# Reshaping a nanobody against ferrous iron transport protein A

The target is ferrous iron transport protein A from Synechococcaceae.

Target sequence: MNLADAPLDQPLELLSLPSRPSLGNRLRAMGVKPGCHLVVVRRGRPGGILHLRMGLLDFMLRRGDAAQMEALPLSPTPGEDPPGTGGRPSPRPG

Starting nanobody, numbered sequentially along the chain: QVQLQESGGGLVQPGGSLRLSCAASGFTSDDYLSSWVRQAPGEGREWVSDIESDSGDIFYADSVKGRFTIARDNVKNTLYLLMDSLKSDDTAVYYCARARFTGDDDVAVFAHWGQGTQVTVSS

Modelled complex:
């Protein structure tokens, strides 16, 4: 789905950046790139802004630019169970 | 550099009112968005309200609509949050933040944050 139409408050994985190279480069420099996880915090009126959150970073894009960005909802991988009980430590992300 | 100073927090009983202020110094008039953000214990940041510089458009989170009012005084460089009908769920550290577009006006970031002011609603 495109990012401008994504549901609010739902974790998403970003798949693509806008086609304009200067904007794409700026987003990459902020750590916003394919594979990152985002949430849409709020959506303004048409022609307005989209407020996005990646971890502790909050930023805004114009809705027209966000419409060029594809994303998928995060969900459990098919066939993957929740972590079991038993006290095994989880791997730490790096 | 830009400094933001919040004030007006404190302890208040349920149903009470507070007015938060955020004085800015060293800033430019190019800010796009002036915002109040809160963080309750054990939770992430919640966007409470903002006001856009150009249009004057105002946003409120559903959790505060009808109870909170944002206002901005551009002469005094001060942002206000008038909080009425406070309840225990409003207990949080409240931050003011300013965002502005960078580069070709493509991305806006919250470049400046205050230190926060504690609001505690307790009987």
């Amino acid at each position: 789905m495109n990012l401008a139409d994504a549901p609010l408050d739902q974790p998403l994985e970003l798949l693509s950046l806008p086609s304009r190279p200067s904007l794409g480069n700026r987003l990459r420099a902020m750590g916003v790139k394919p594979g990152c996880h985002l949430v849409v915090v709020r959506r303004g009126r048409p022609g307005g802004i989209l407020h996005l959150r990646m971890g502790l970073l909050d930023f805004m894009l114009r809705r027209g630019d966000a419409a060029q960005m594809e994303a998928l909802p995060l969900s459990p991988t098919p066939g993957e169970d929740p972590p079991g009980t038993g006290g095994r430590p989880s791997p730490r992300p790096g | 550099q830009v400094q933001l100073q919040e004030s007006g927090g404190g302890l208040v009983q349920p149903g009470g009112s507070l007015r938060l202020s955020c004085a800015a110094s060293g800033f430019t008039s190019d800010d796009y968005l002036s915002s109040w953000v809160r963080q309750a214990p054990g939770e992430g940041r919640e966007w409470v309200s903002d006001i856009e510089s150009d249009s004057g458009d105002i946003f409120y989170a559903d959790s505060v609509k009808g109870r909170f009012t944002i206002a901005r005084d551009n002469v005094k460089n001060t942002l206000y949050l008038l909080m009425d009908s406070l309840k225990s769920d409003d207990t949080a550290v409240y931050y003011c933040a300013r965002a502005r577009f960078t580069g070709d006006d493509d991305v806006a970031v919250f470049a400046h944050w205050g230190q926060g002011t504690q609001v505690t609603v307790s009987s």

All structures and changes in binding described here are computed from a model of the complex, and none is measured.

## 1. D104N

What happens when the binder's Asp104, in CDR3, gives up its charge but keeps its shape? The predicted effect of D104N is neutral, so the starting design remains the reference. Aspartate only grazes the target's Ser22 and Arg26, and asparagine similarly brushes Arg20 and Ser22. An acid that lies near arginine without pairing with it apparently contributes little.

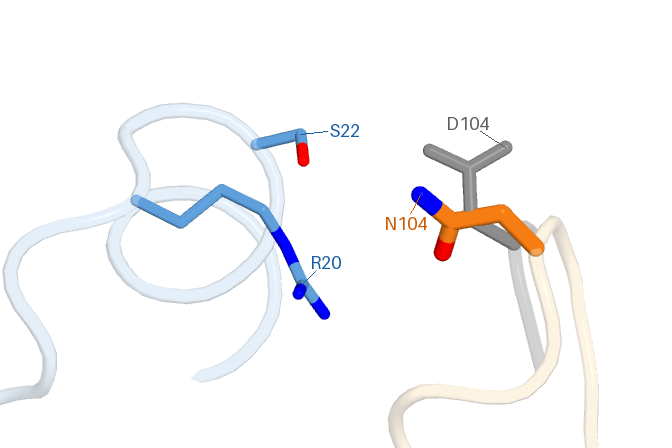
D104N, with the old side chain in gray, the new one in orange and target residues Arg20 and Ser22 in blue. Dashes in these pictures mark polar contacts in a single prediction; only those that persist from model to model count as bonds in the text.

## 2. F110Y

What does adding a hydroxyl to Phe110 in CDR3 do? F110Y has a strongly positive predicted effect, and this variant becomes the reference. Phenylalanine rests against the target's Asp58 and Met60, while tyrosine keeps both and also reaches His51.

Elsewhere, the binder's Trp47 trades target Asp58 for Val41, and its Glu52 and Ala99 gain contact with target Ile49 and Met60, respectively. A ring with a polar tip plausibly suits this partly greasy, partly polar patch and helps its neighbors settle.

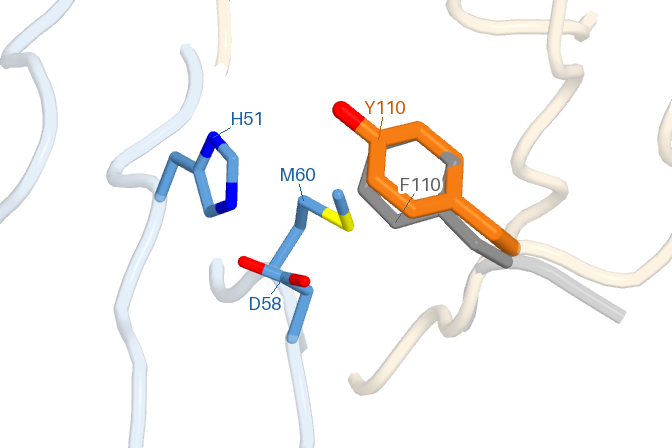
F110Y with target residues His51, Asp58 and Met60.

## 3. Y32A

And if Tyr32 in CDR1 is cut back to a methyl group? The predicted effect is positive, and Y32A is carried forward. Although this tyrosine lies against target Ile49 and Met60 in the starting design, it has no consistent partner once Tyr110 is present. Alanine just skims Ile49. Removing idle bulk may ease the fit, but the contacts do not explain the gain.

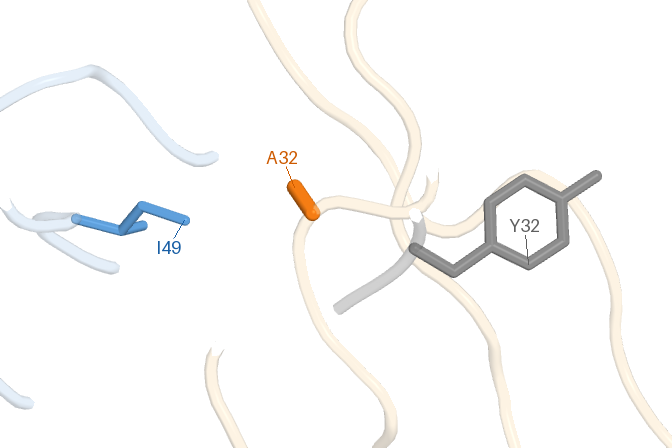
Y32A beside target residue Ile49.

## 4. D57N

How much does the charge on Asp57 in CDR2 count? With D57N the predicted effect is neutral, and the reference stands. Aspartate forms a salt bridge with the target's Arg45, which asparagine hardly reaches. That arginine sits in a loop, where exposure to water may make an ion pair worth little.

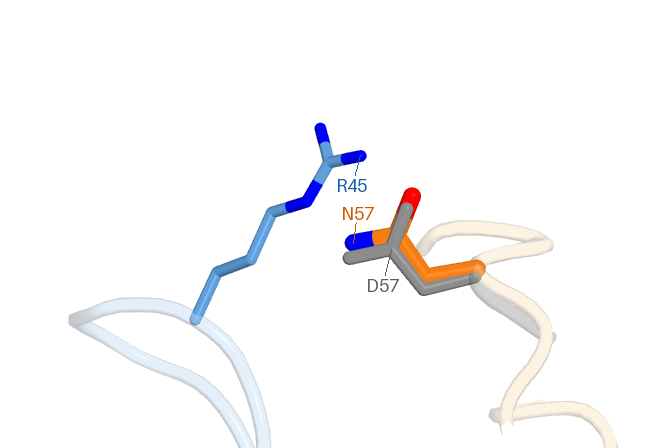
D57N beside target residue Arg45.

## 5. A108I

Suppose Ala108 in CDR3 grows into a branched isoleucine: what follows? A108I is neutral in its predicted effect, so alanine stays. Both residues lie against target Met60 and share a backbone-to-backbone hydrogen bond with it. Isoleucine adds contact with target Ile49, but the binder's Phe101 loses Ile49 and its Ala99 loses Met60. The gain and the losses may cancel.

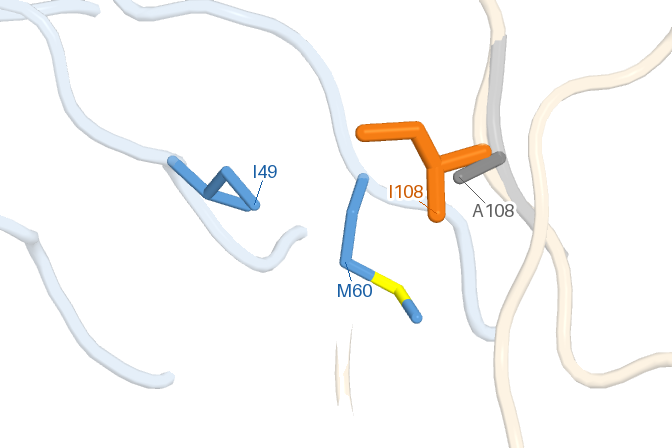
A108I with target residues Ile49 and Met60.

## 6. Y110D

What if a short acid replaces the binder's Tyr110? The predicted effect of Y110D is strongly negative, and tyrosine is retained. Where the ring spans the target's His51, Asp58 and Met60, aspartate touches only Met60. A new contact between binder Phe101 and target Leu61 does not compensate. Lost aromatic surface is the likely cause, perhaps compounded by placing an acid near Asp58.

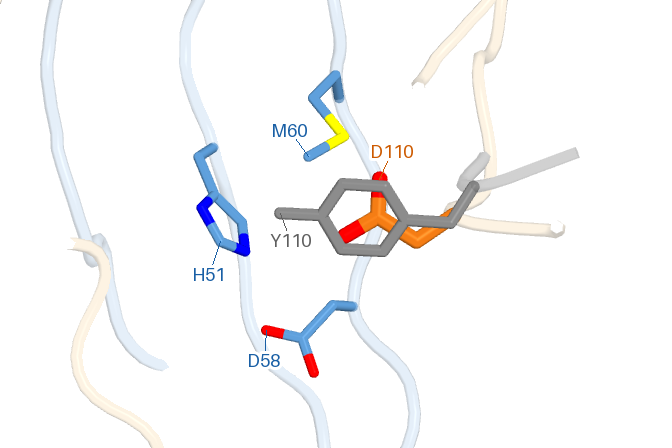
Y110D with target residues His51, Asp58 and Met60.

## 7. Y110N

How does an uncharged amide fare at the same position? Y110N also has a strongly negative predicted effect and is set aside. Tyrosine has a defined seat on target His51, Asp58 and Met60, whereas the asparagine variant cannot be placed reliably, leaving its contacts unknown. Since both small polar residues do poorly, the missing ring is a better explanation than charge alone.

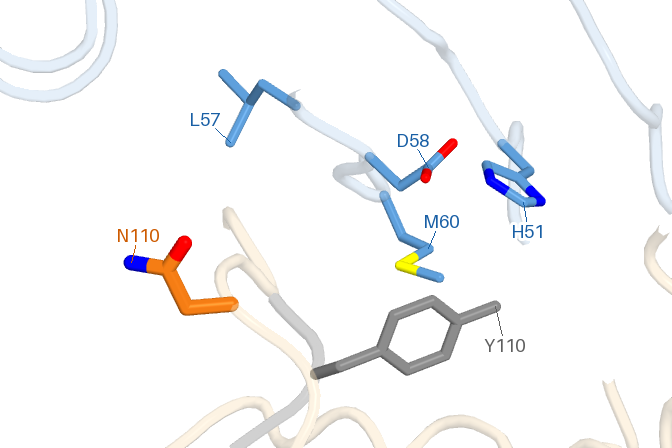
Y110N with target residues His51, Leu57, Asp58 and Met60.

## 8. V107Y

What comes of exchanging compact Val107 in CDR3 for a large aromatic residue? The predicted effect is neutral, and V107Y is not kept. Valine nestles among the target's Arg26, Leu27 and Met30 on a helix and its Phe59 and Leu61 on a strand. Tyrosine meets only helical residues, Leu23, Arg26 and Met30, while binder Asp106 gains packing and a salt bridge with Arg26. Those additions may offset the lost strand contacts.

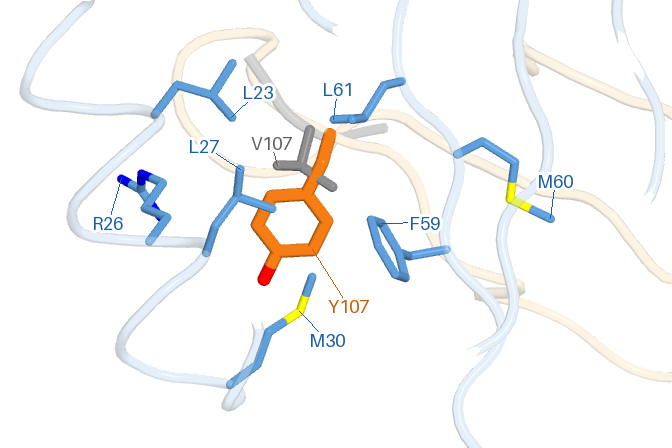
V107Y among target residues including Leu23, Arg26, Leu27, Met30, Phe59 and Leu61.

## 9. F101W

Does ring size matter at Phe101 in CDR3? For F101W the predicted effect is positive, and the mutation joins Y32A/F110Y in the reference. Phenylalanine contacts the target's Ile49 and Arg62. Tryptophan holds both and extends to Leu61, while binder Val109 comes to rest on target Phe59. The broader indole probably covers these strands more fully, and it does so without costing a neighbor any contact.

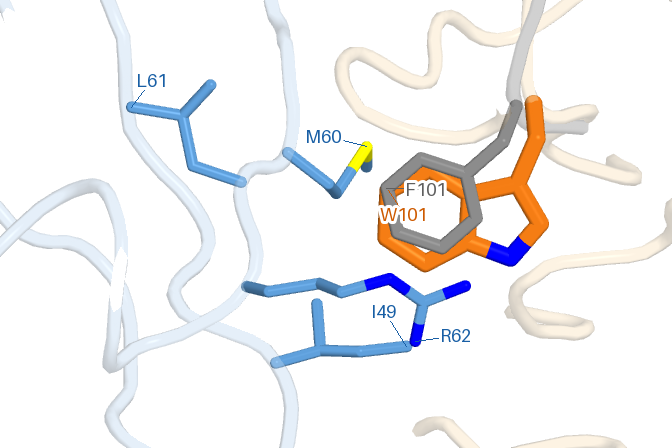
F101W with target residues Ile49, Met60, Leu61 and Arg62.

## 10. T102D

What does a negative charge in place of CDR3's Thr102 bring? T102D has a neutral predicted effect, leaving the reference unchanged. Threonine scarcely meets the target's Arg26, whereas aspartate lies against it and forms a salt bridge. The cost of stripping water from the charges may consume the benefit, and Arg26 already has a partner in binder Asp106.

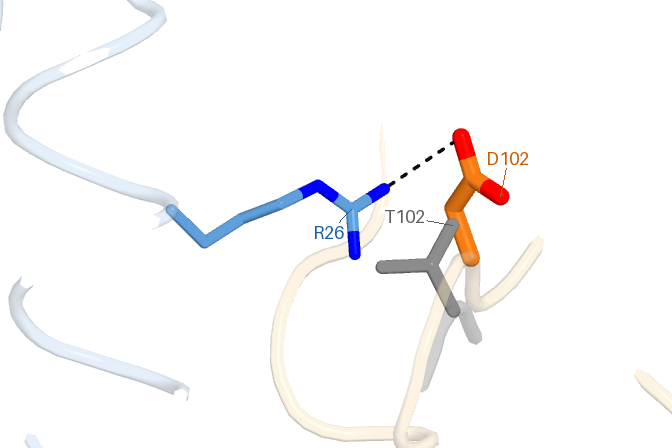
T102D beside target residue Arg26.

## 11. V109I

Does one extra carbon on Val109 in CDR3 register? The predicted effect of V109I is neutral, so valine remains. Valine sits against the target's Phe59, while isoleucine makes only glancing contact with that residue and with Met30, Asp58 and Met60. Several light touches seem to be worth about as much as one firm one.

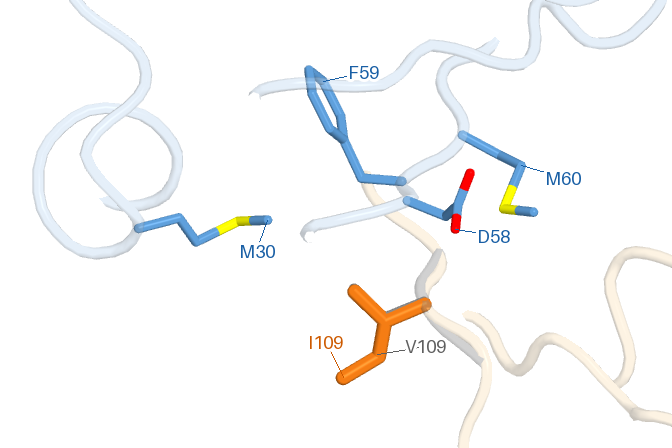
V109I with target residues Met30, Asp58, Phe59 and Met60.

## 12. A108L

How does leucine do in place of the binder's Ala108? Here the predicted effect is negative, and A108L is dropped. Leucine preserves alanine's packing and backbone hydrogen bond with target Met60 and adds Ile49. However, the binder's Ala99, Val107 and Val109 lose their respective contacts with target Met60, Leu27 and Phe59.

The added bulk may nudge CDR3 out of position. Isoleucine branches differently, but its neutral result comes from a reference without Trp101, so shape and surroundings cannot be separated.

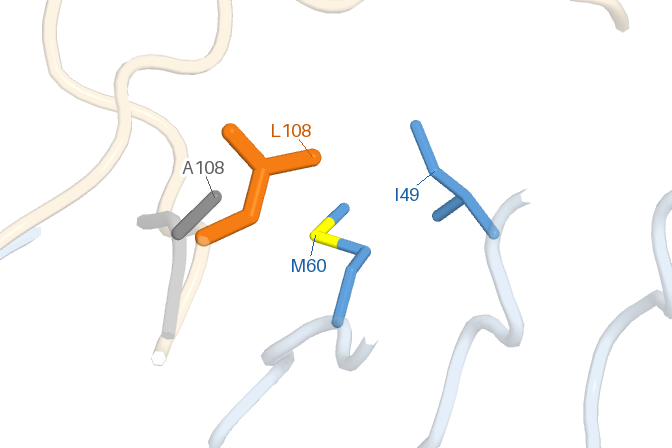
A108L with target residues Ile49 and Met60.

## 13. D106V

What if Asp106 in CDR3 turns hydrophobic? D106V carries a strongly negative predicted effect, and the aspartate stays. Both side chains touch the target's Leu23, but valine cannot form aspartate's salt bridges with Arg20 and Arg26. Farther off, binder Trp47 shifts from target Val41 to Asp58, and binder Phe59 and Ala99 part from target Gly44 and Met60. The acid appears to anchor the loop and, through it, steady the wider interface.

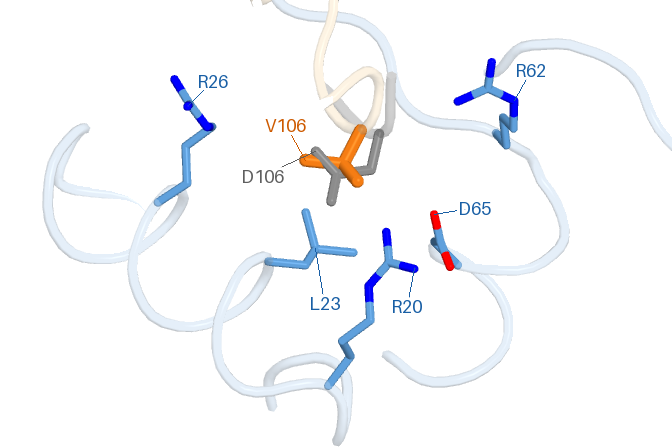
D106V with target residues Arg20, Leu23, Arg26, Arg62 and Asp65.

## 14. F59R

What happens when the binder's own Phe59, in CDR2, becomes positively charged? The predicted effect is neutral, so F59R is not adopted. Like phenylalanine, arginine lies along the target's Arg42 and Gly44, and it adds a hydrogen bond to the backbone of Arg43. Its long chain and flat tip can apparently stand in for the ring.

Other changes are mixed. Binder Asp50 gains packing against target Arg42 and binder Asp57 bonds to the backbone of target Arg45, but binder Asp62 approaches the like-charged Asp9 of the target.

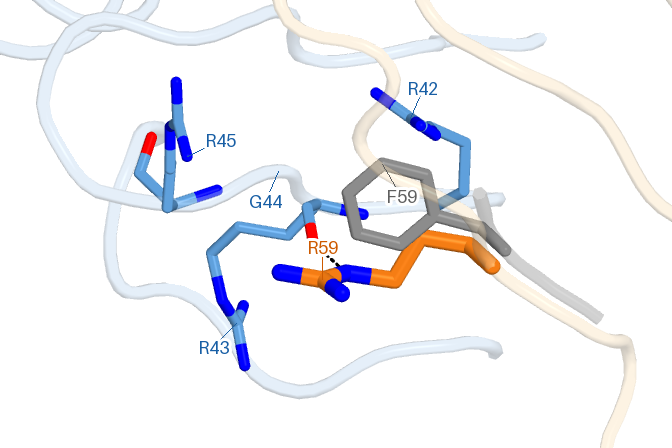
F59R with target residues Arg42, Arg43, Gly44 and Arg45.

## 15. L33T

How does the design respond to a smaller, more polar residue at Leu33 in CDR1? L33T gives a neutral predicted effect, and leucine is kept. Leucine presses on the target's Ile49 and Met60, while threonine only brushes those two and Arg42. Binder Val109 also loses contact with target Phe59. This packing seems to play a secondary role.

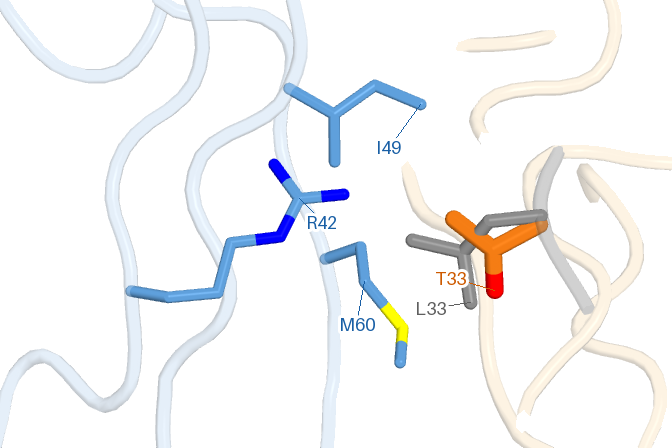
L33T with target residues Arg42, Ile49 and Met60.

## 16. D105Q

What about a longer, uncharged side chain at Asp105 in CDR3? The predicted effect of D105Q is neutral, and the reference holds. Either residue hydrogen-bonds to target Arg62 through its own backbone, which probably explains the indifference. Binder Val107 loses contact with target Phe59 at no evident cost.

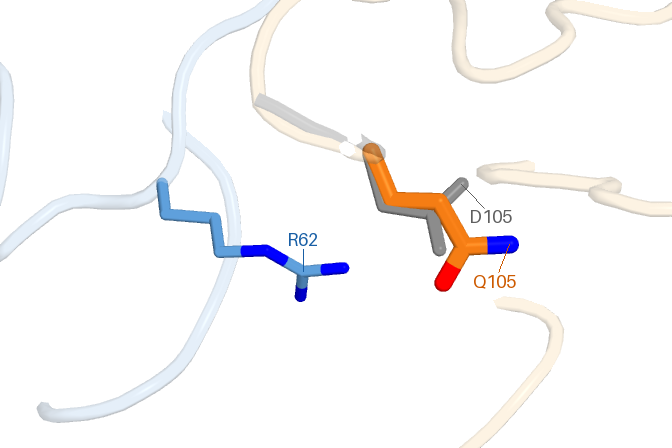
D105Q beside target residue Arg62.

## 17. F59I

And if the binder's Phe59 stays hydrophobic but becomes isoleucine? The predicted effect is strongly negative, so F59I is discarded. Isoleucine keeps contact with target Gly44 but loses Arg42. Binder Glu52 also gives up its packing and salt bridge with Arg42, and binder Trp47 leaves target Val41. A new hydrogen bond from binder Tyr110 to Arg42 does not make up the difference.

Since phenylalanine and arginine both serve here, reaching Arg42 with a flat surface seems to matter more than being hydrophobic.

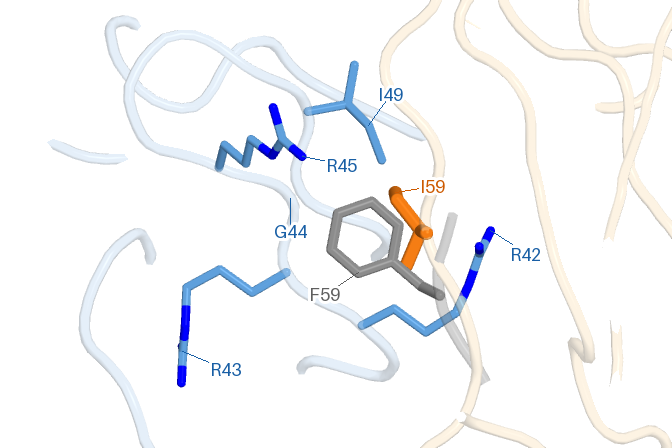
F59I with target residues Arg42, Arg43, Gly44, Arg45 and Ile49.

## 18. D105G

What if the binder's Asp105 loses its side chain altogether? D105G is neutral in predicted effect and is not carried forward. Glycine makes the same backbone hydrogen bond to target Arg62, although binder Val107 slips away from target Leu27. Together with the glutamine variant, this suggests that the main chain does the work here.

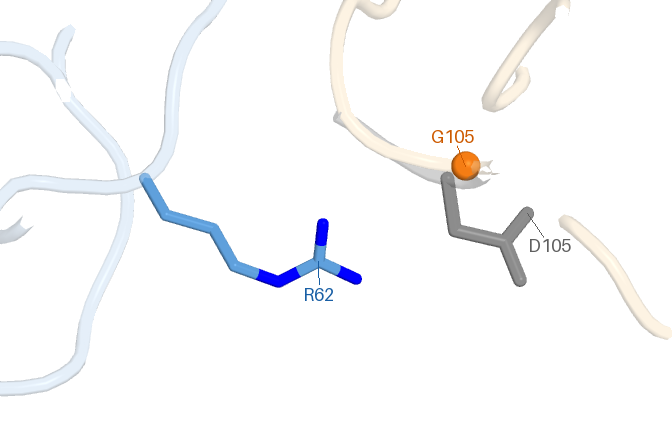
D105G beside target residue Arg62.

## 19. D106E

What changes when the binder's Asp106 keeps its charge and grows by one carbon? For D106E the predicted effect is neutral, and the reference stays as it is. Glutamate retains the salt bridges with target Arg20 and Arg26 and the contact with Leu23. It also lies against Arg20 and Ser22 and hydrogen-bonds to the serine, without apparent benefit. Set beside the valine variant, this points to charge mattering more than exact length.

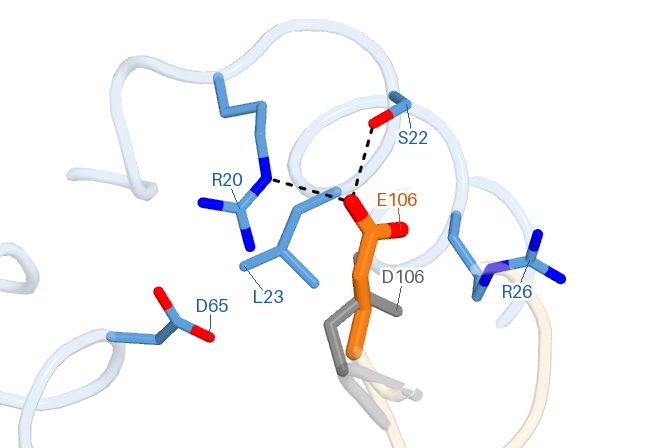
D106E with target residues Arg20, Ser22, Leu23, Arg26 and Asp65.

## What does this target want from a binder?

The best design overall is Y32A/F101W/F110Y, whose predicted effect relative to the starting nanobody is strongly positive and whose interface is modelled with confidence.

Final sequence: QVQLQESGGGLVQPGGSLRLSCAASGFTSDDALSSWVRQAPGEGREWVSDIESDSGDIFYADSVKGRFTIARDNVKNTLYLLMDSLKSDDTAVYYCARARWTGDDDVAVYAHWGQGTQVTVSS

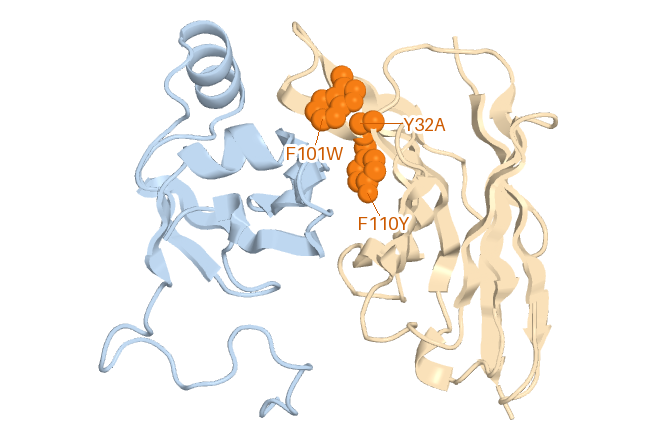
The final complex, with the target in pale blue, the binder in pale orange and the Y32A/F101W/F110Y side chains as orange spheres.

The predictions favor broad aromatic side chains on the target's strands: tyrosine at binder position 110, across His51, Asp58 and Met60, and tryptophan at 101, across Ile49, Leu61 and Arg62. They also favor an acid of either length at 106 to pair with target Arg20 and Arg26. At binder position 59, phenylalanine or arginine reaches target Arg42, which also pairs with the binder's Asp50 and Glu52.

Alanine is preferred to tyrosine at binder position 32 and suffices at 108, where the backbone bonds to target Met60. Binder positions 33, 57, 102, 104, 105, 107 and 109 tolerate the mutations tried, and an extra contact or salt bridge does not by itself improve predicted binding.

The changes the predictions disfavor are small polar residues at binder position 110, a hydrophobic replacement for the acid at 106, isoleucine at 59 and, less severely, leucine at 108.